The target is the CID domain of HUA2-LIKE 2, a protein from Arabidopsis thaliana. The site is a mostly helical surface with adjoining loops, rich in charged side chains, and the binder is a 121-residue nanobody.

Target sequence: DVQSTRESYEDALCSLVRTKESIGRATCLAMDLMKFGVSAKAMEILAHTLESESNLKRRVDLFFLVDSIAQCSKGLKGDTGCVYLSAIQVILPRLLAAAVPAGATTQENRKQCLKVLKLWLERRILPESIVRHHIRELDSHS

Starting nanobody: EVQLLESGGGEVQPGGSLRLSCAASGFTVSDNVMHWYRQAPGKQREWVSTIDTDGDTRYASSVKGRFTISRDNAKNTLYLQMSSLRAEDTAVYYCAKEKWDEGDLYADLYWGQGTLVTVKP

This is the structural model for those sequences.
């Protein structure tokens, strides 16, 4: 049911590593939550987890889950994937601020998030102008 | 060639302890992100624990506080110390190494053959 799926999703976020298995499992759970009509809650949980994470490497891992959700959503037939793509587009400034916090030690975070955004540009995951805006924002703070 | 050889499985009573080992060859354990996974009969393989190259460790909520992942770089071996074992811990335990192709965003895994842990009901 929706409660057990939400608990599994939260557990997957807590245990997330940057492997196809771990990212894939969390992504599948996110897609299940979308089918239950609670995708907004799923994105809020992810954003909050990212904002609360003290480990910089974990922040990158969580942002790569955002990438997986976005790419998986783009690959869905019809408009069923729009929900997550729209949500991600709206909160992208929040997600990036959390993934690449201010400071001298976040150079690797910046590099990895730029890698994702450049891939989104290439694969047309979000509108080009929006992605280019965020690429410029990350570059201007280096 | 990458090889991973698990050992140390066996039968144990509830509340007991076991130490699993994963002897690695073809790569250096400390240079790689290493994982333990397990698969209970009739269930999907599930993540148990991770040790990063810098030594950071992470655990599934179901095992946190009971299991400890570690490595011995001189022996090129990964360990999983299991304590307070429960019937639901019964599974084949797998050692896994991350595999990165150039340009990949996410790692694939190299898997060992597994070692069986049975916790009697």
């Amino acid at each position: 049911d929706v409660q057990s799926t939400r608990e599994s999703y939260e557990d997957a976020l807590c245990s997330l590593v940057r492997t196809k298995e771990s990212i894939g499992r969390a992504t599948c759970l996110a897609m299940d939550l979308m089918k239950f009509g609670v995708s907004a809650k799923a994105m809020e949980i992810l954003a909050h987890t990212l904002e609360s994470e003290s480990n910089l490497k974990r922040r990158v891992d969580l942002f790569f889950l955002v990438d997986s959700i976005a790419q998986c959503s783009k690959g869905l037939k019809g408009d069923t994937g729009c929900v997550y793509l729209s949500a991600i587009q709206v909160i992208l400034p929040r997600l990036l601020a959390a993934a690449v916090p201010a400071g001298a030690t976040t150079q690797e975070n910046r590099k990895q998030c730029l890698k994702v955004l450049k891939l989104w540009l290439e694969r047309r995951i979000l509108p080009e102008s929006i992605v280019r805006h965020h690429i410029r924002e990350l570059d201007s703070h280096s | 060639e990458v090889q991973l050889l698990e050992s140390g499985g066996g039968e144990v009573q509830p509340g007991g302890s076991l130490r699993l080992s994963c002897a690695a060859s073809g790569f250096t354990v400390s240079d790689n992100v290493m994982h333990w996974y397990r698969q209970a009969p009739g269930k999907q393989r599930e993540w148990v624990s991770t040790i990063d190259t810098d030594g950071d460790t992470r655990y599934a909520s179901s095992v946190k506080g009971r299991f400890t992942i570690s490595r011995d770089n001189a022996k090129n071996t990964l360990y999983l110390q299991m304590s307070s074992l429960r019937a639901e811990d019964t599974a084949v335990y797998y050692c896994a190494k991350e595999k990165w192709d150039e340009g990949d965003l996410y790692a694939d895994l190299y898997w060992g053959q597994g070692t069986l842990v049975t916790v009697k009901p």

Every structure and effect on binding here is computed rather than measured, so treat each as a plausible guess. Numbering is sequential along each chain, not an antibody scheme. Each variant is made from, and compared with, the best design so far, called the template.

## Variant 1: position 105

Leu105 in CDR3 rests against target Phe64, Lys115 and Leu119, with a backbone hydrogen bond to Arg18. Mutating Leu105 to Asp should make predicted binding much tighter, and this becomes the template.

Asp105 keeps the target Arg18 and Phe64 contacts and forms a salt bridge with Lys115. Pairing that charge probably helps, though contacts also change elsewhere.

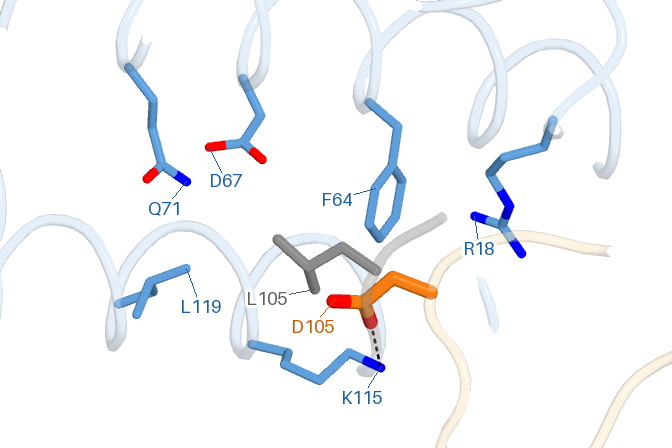
Leu105 to Asp near target Arg18, Phe64 and Lys115, with the old side chain gray, the new orange and target residues blue. These views use one predicted model apiece and draw its polar contacts as dashes; a bond that most other predictions lack is treated as absent in the text.

## Variant 2: positions 105 and 107

Asp105 pairs with target Lys115, while Ala107 bonds backbone to backbone with target Arg18. The thing to know about Asp105 to Leu plus Ala107 to Gly is that they greatly weaken the modelled interaction.

Gly107 keeps its bond, but Leu105 loses both the salt bridge and its backbone bond. A floppier loop may add to the cost.

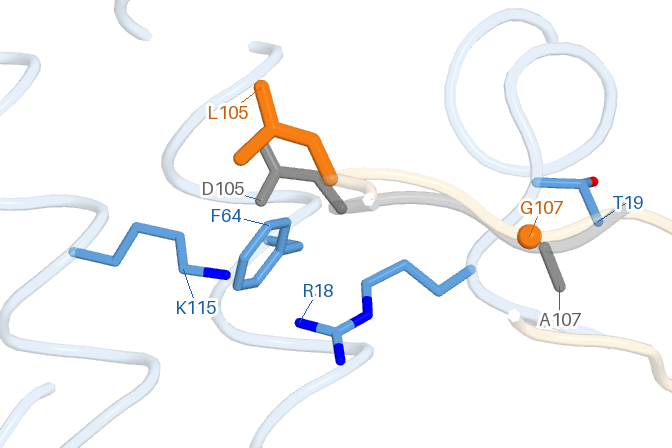
Asp105 to Leu and Ala107 to Gly near target Arg18 and Lys115.

## Variant 3: positions 52 and 105

Asp52 in CDR2 hydrogen-bonds to target Asn55, and Asp105 has its salt bridge. If Asp52 to Asn and Asp105 to Tyr were made, binding would be expected to suffer.

Asn52 now simply leans on target Asn55. Tyr105 spreads over target Phe64, Lys115 and Leu119 and hydrogen-bonds to Asp67, while binder His35 leaves target Val17. The new packing apparently fails to repay the losses.

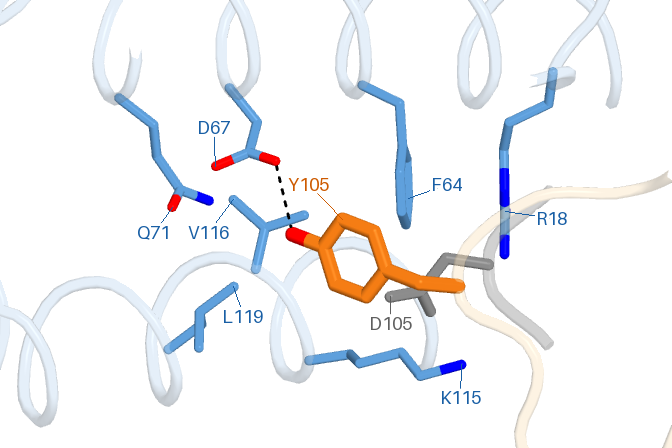
Asp105 to Tyr near target Phe64, Asp67 and Lys115.

## Variant 4: position 56

Asp56 in CDR2 also hydrogen-bonds to target Asn55. If the binder undergoes Asp56 to Leu, the complex is predicted to form slightly less readily.

Leucine still touches that asparagine but cannot hydrogen-bond through its side chain, so it may suit this polar spot less well.

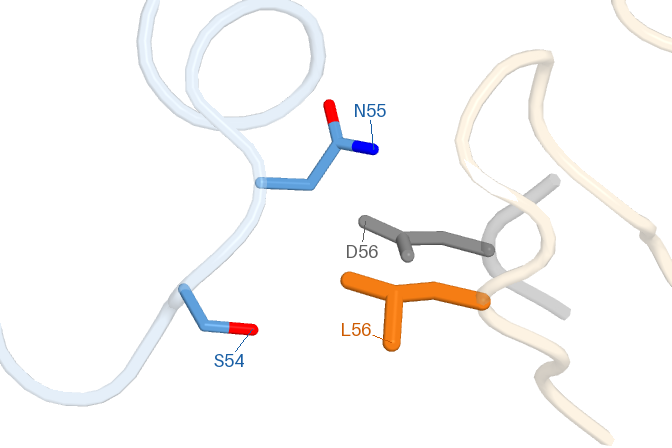
Asp56 to Leu near target Ser54 and Asn55.

## Variant 5: positions 35, 99 and 105

His35 in CDR1 touches target Val17, Lys99 in CDR3 has no lasting contact, and Asp105 pairs with target Lys115. The binder bearing His35 to Met, Lys99 to Glu and Asp105 to Tyr is predicted to engage slightly more tightly than the template. All three carry forward.

Met35 sits on target Val17, Glu99 finds no steady partner, and Tyr105 repeats its contacts from variant 3. Methionine may suit the hydrophobic valine better, but this variant cannot assign credit.

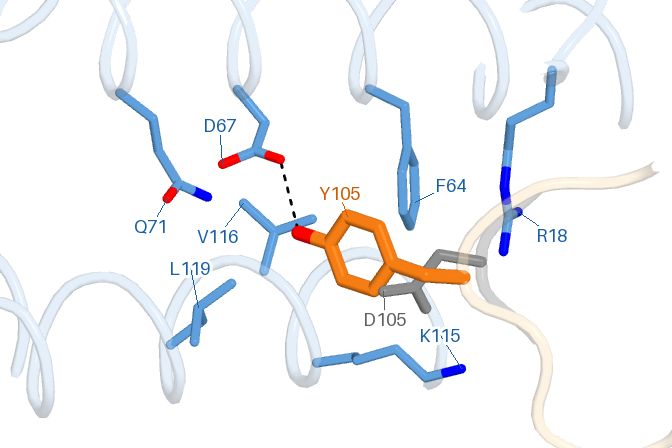
Asp105 to Tyr near target Phe64, Asp67 and Leu119.

## Variant 6: position 52

In this template, Asp52 rests against target Asn55. Adding Asp52 to Asn should make little difference to computed binding, so the template stays.

Asn52 makes the same contact, suggesting that the charge matters little here.

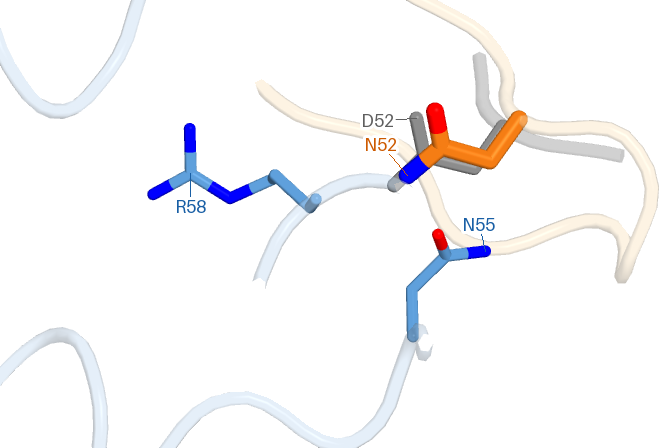
Asp52 to Asn near target Asn55 and Arg58.

## Variant 7: positions 35, 52 and 105

Met35 and Asp52 touch target Val17 and Asn55 respectively, and Tyr105 bonds to target Asp67. The point about Met35 to His, Asp52 to Asn and Tyr105 to Leu is that together they sharply weaken the predicted interaction.

His35 still meets the valine, Asn52 only grazes target Lys57, and Leu105 loses target Asp67. Since Asn52 alone is neutral, suspicion falls on the other two.

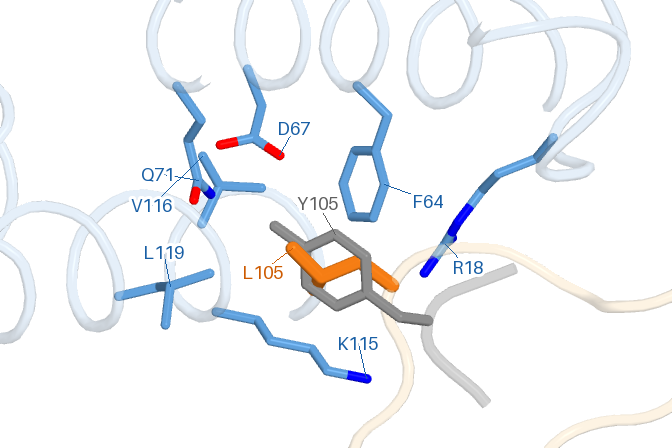
Tyr105 to Leu near target Phe64, Asp67 and Lys115.

## Variant 8: positions 52 and 56

Asp52 lies against target Asn55, and Asp56 now just brushes target Ser54. If Asp52 to Asn and Asp56 to Ser were made, modelled binding would improve slightly. Both join the template.

Asn52 keeps its contact, and Ser56 lightly touches target Asn55. Comparison with variant 6 points to the serine. A small, neutral polar residue may fit best, though the contacts hardly explain the gain.

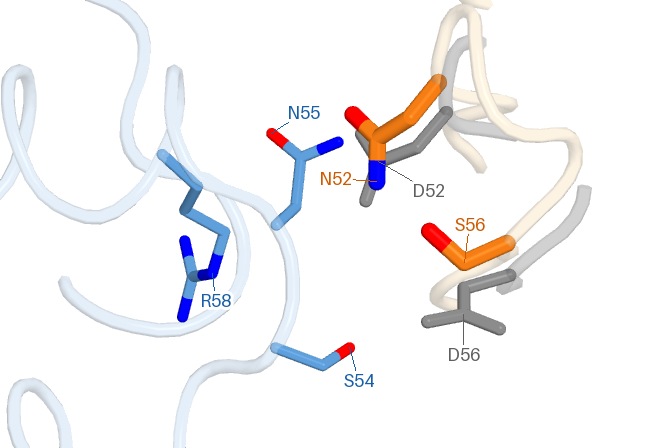
Asp52 to Asn and Asp56 to Ser near target Ser54 and Asn55.

## Variant 9: position 29

Val29 in CDR1 has no persistent target contact. If the binder undergoes Val29 to Ile, the complex is expected to form about as readily.

Ile29 also stays out of the interface, which is probably why, and it is not kept.

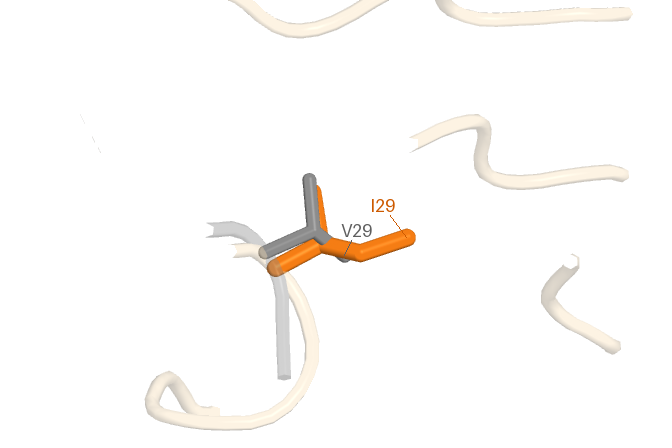
Val29 to Ile, with no target residue near enough to show.

## Variant 10: position 100

Trp100 in CDR3 lies against target Arg18. The binder bearing Trp100 to Gln is computed to engage about as tightly as the template, which stays.

Gln100 scarcely reaches the arginine, but binder Glu102 gains a salt bridge with target Lys111, and the loop adds backbone hydrogen bonds. These may offset the lost packing.

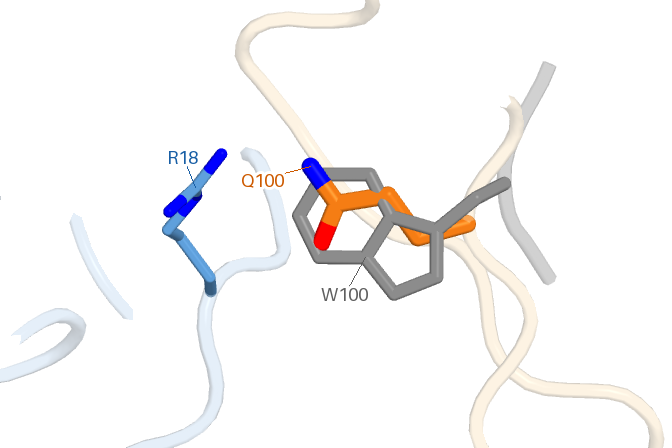
Trp100 to Gln near target Arg18.

## Variant 11: positions 100, 105 and 107

Trp100, Tyr105 and Ala107 all contact target Arg18. Adding Trp100 to Tyr, Tyr105 to Leu and Ala107 to Gly should make predicted binding much weaker.

The binder shifts on the target. Tyr100 adds a hydrogen bond to target Lys57 and Gly107 keeps its backbone bond, but Leu105 retains only target Phe64. That reduced grip is a plausible contributor.

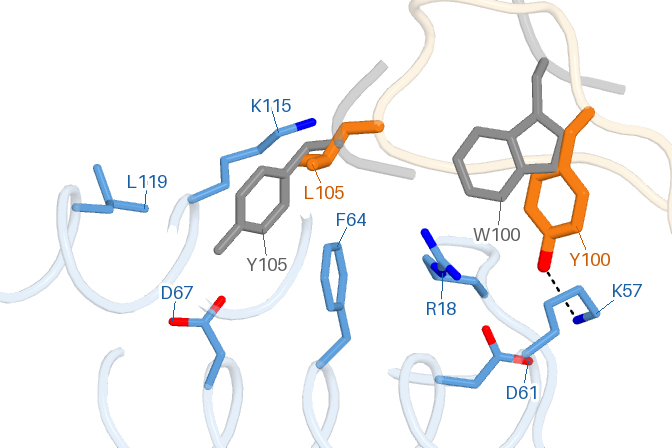
Tyr105 to Leu and Trp100 to Tyr near target Arg18, Lys57 and Phe64.

## Variant 12: position 58

Binder Arg58 in CDR2 hydrogen-bonds to the backbone of target Cys14 and lies against the target's own Arg58. The thing to know about Arg58 to Gln is that it greatly weakens the computed interaction.

Gln58 touches both residues but loses the hydrogen bond. Arginine's reach to that backbone seems to outweigh any repulsion between the like charges.

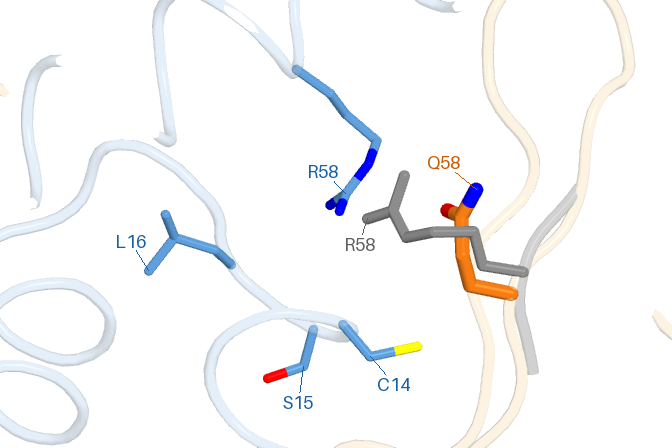
Binder Arg58 to Gln near target Cys14 and Arg58.

## Variant 13: position 106

Tyr106 in CDR3 nestles against target Arg18, Thr19, Lys20 and Ile23. If Tyr106 to Asp were made, predicted binding would be severely compromised.

No reliable bound arrangement emerges, so the new contacts are unknown. A short, charged side chain presumably cannot replace the ring's broad packing.

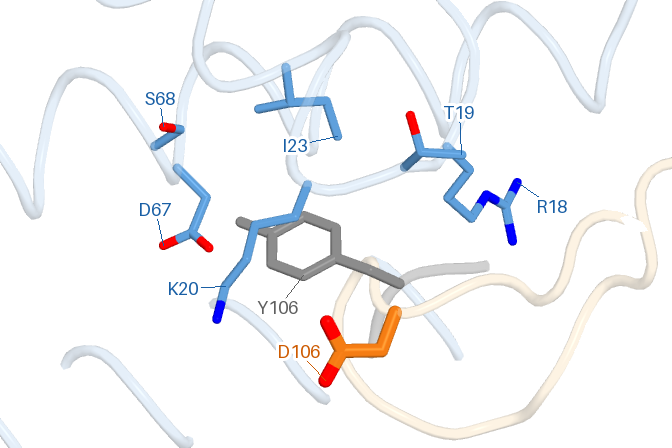
Tyr106 to Asp near target Thr19, Lys20 and Ile23.

## Variant 14: positions 35, 52 and 105

Met35 touches target Val17, Asn52 touches target Asn55, and Tyr105 bonds to target Asp67. If the binder undergoes Met35 to His, Asn52 to Asp and Tyr105 to Leu, the complex is predicted to form far less readily.

The binder repositions, with His35 only skimming target Thr19 and Leu105 losing target Asp67 and Leu119. A new salt bridge from Asp52 to target Lys57 apparently cannot compensate.

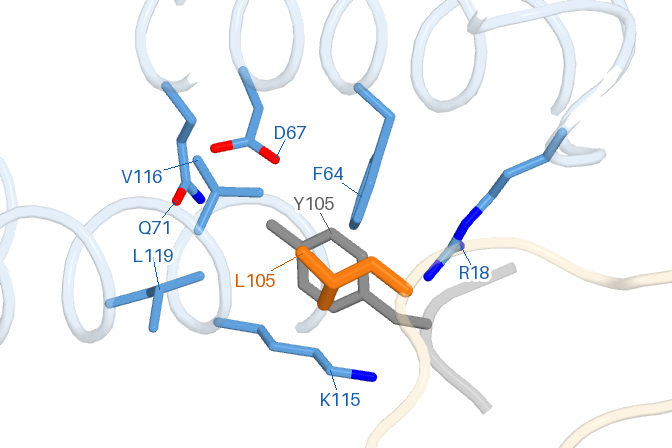
Tyr105 to Leu near target Phe64, Asp67 and Leu119.

## Variant 15: positions 58, 105 and 109

Binder Arg58 and Tyr105 bond to target Cys14 and Asp67 respectively, and Leu109 in CDR3 touches target Thr19. The binder bearing Arg58 to Gln, Tyr105 to Pro and Leu109 to Gln is expected to engage far less tightly than the template.

Its placement is too uncertain to read contacts from. Gln58 is costly even alone, and proline may also distort the loop.

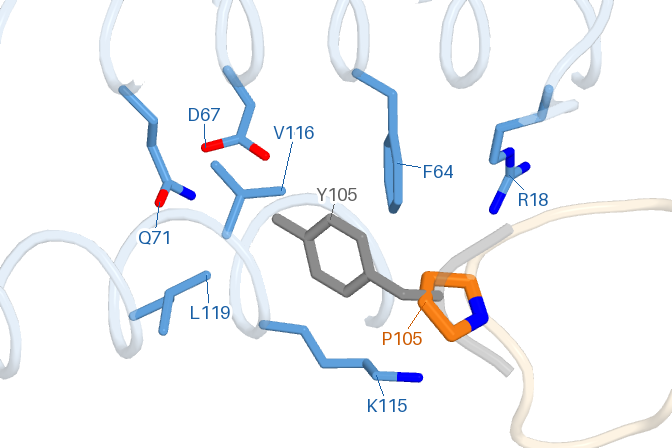
Tyr105 to Pro near target Arg18, Phe64 and Asp67.

## Variant 16: positions 98, 106 and 109

Glu98 in CDR3 forms a salt bridge with target Lys57, while Tyr106 and Leu109 share target Thr19. Adding Glu98 to Asp, Tyr106 to Thr and Leu109 to Asn should make modelled binding much weaker.

Again there is no dependable structure of the complex. Lost reach and hydrophobic surface are likely causes, but the three mutations cannot be separated.

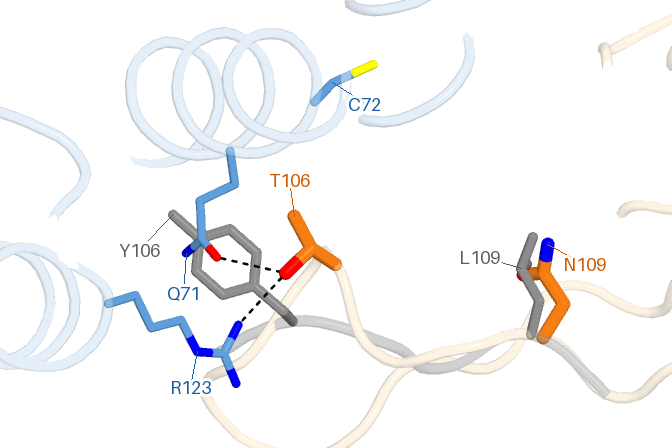
Tyr106 to Thr and Leu109 to Asn near target Gln71, Cys72 and Arg123, with the old binder overlaid on the new pose.

## Variant 17: positions 35 and 52

Met35 rests on target Val17, and Asn52 on target Asn55. What matters about Met35 to His plus Asn52 to Asp is that they weaken the predicted interaction.

Both contacts survive, but Tyr105 loses its hydrogen bond to target Asp67. Given variant 6, histidine is the likelier cause. Variant 14 differs only by Leu105 and has a larger drop, which supports tyrosine over leucine there.

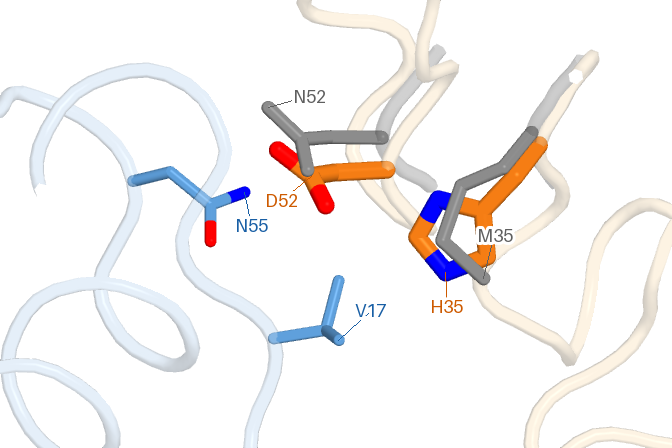
Asn52 to Asp and Met35 to His near target Asn55 and Val17.

## What this target wants

The best design is variant 8, predicted to bind far better than the start, with a confidently modelled interface. It carries His35 to Met, Asp52 to Asn, Asp56 to Ser, Lys99 to Glu and Leu105 to Tyr.

Final sequence: EVQLLESGGGEVQPGGSLRLSCAASGFTVSDNVMMWYRQAPGKQREWVSTINTDGSTRYASSVKGRFTISRDNAKNTLYLQMSSLRAEDTAVYYCAKEEWDEGDYYADLYWGQGTLVTVKP

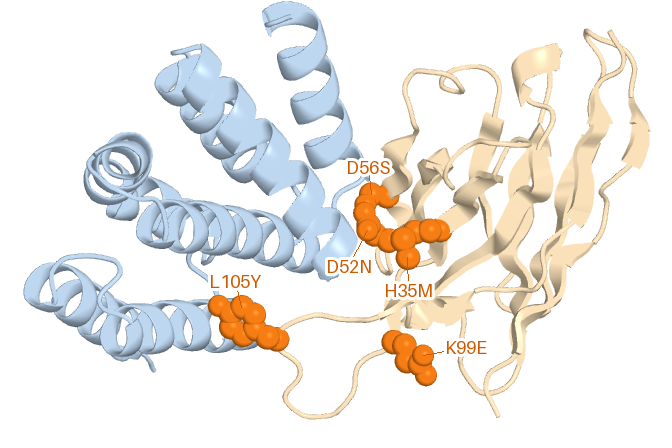
The final complex, with the target pale blue, the binder pale orange and the changed side chains as orange spheres.

The predictions favor a CDR3 that holds target Arg18 through backbone hydrogen bonds from positions 105 and 107, with the ring of Tyr106 packed alongside. At 105 they favor a side chain that touches target Phe64 and also finds a polar partner, as aspartate does with target Lys115 and tyrosine with target Asp67. Outside CDR3, they favor binder Arg58 reaching the target Cys14 backbone, probably methionine at 35 and, mildly, serine at 56.

Binder positions 29, 52 and 100 tolerate the single mutations tried. The clearest things to avoid are leucine at 105, glutamine at 58 and aspartate at 106. Glycine at 107, proline at 105, aspartate at 98 and polar residues at 109 appear only in unfavorable combinations, so their individual effects remain uncertain.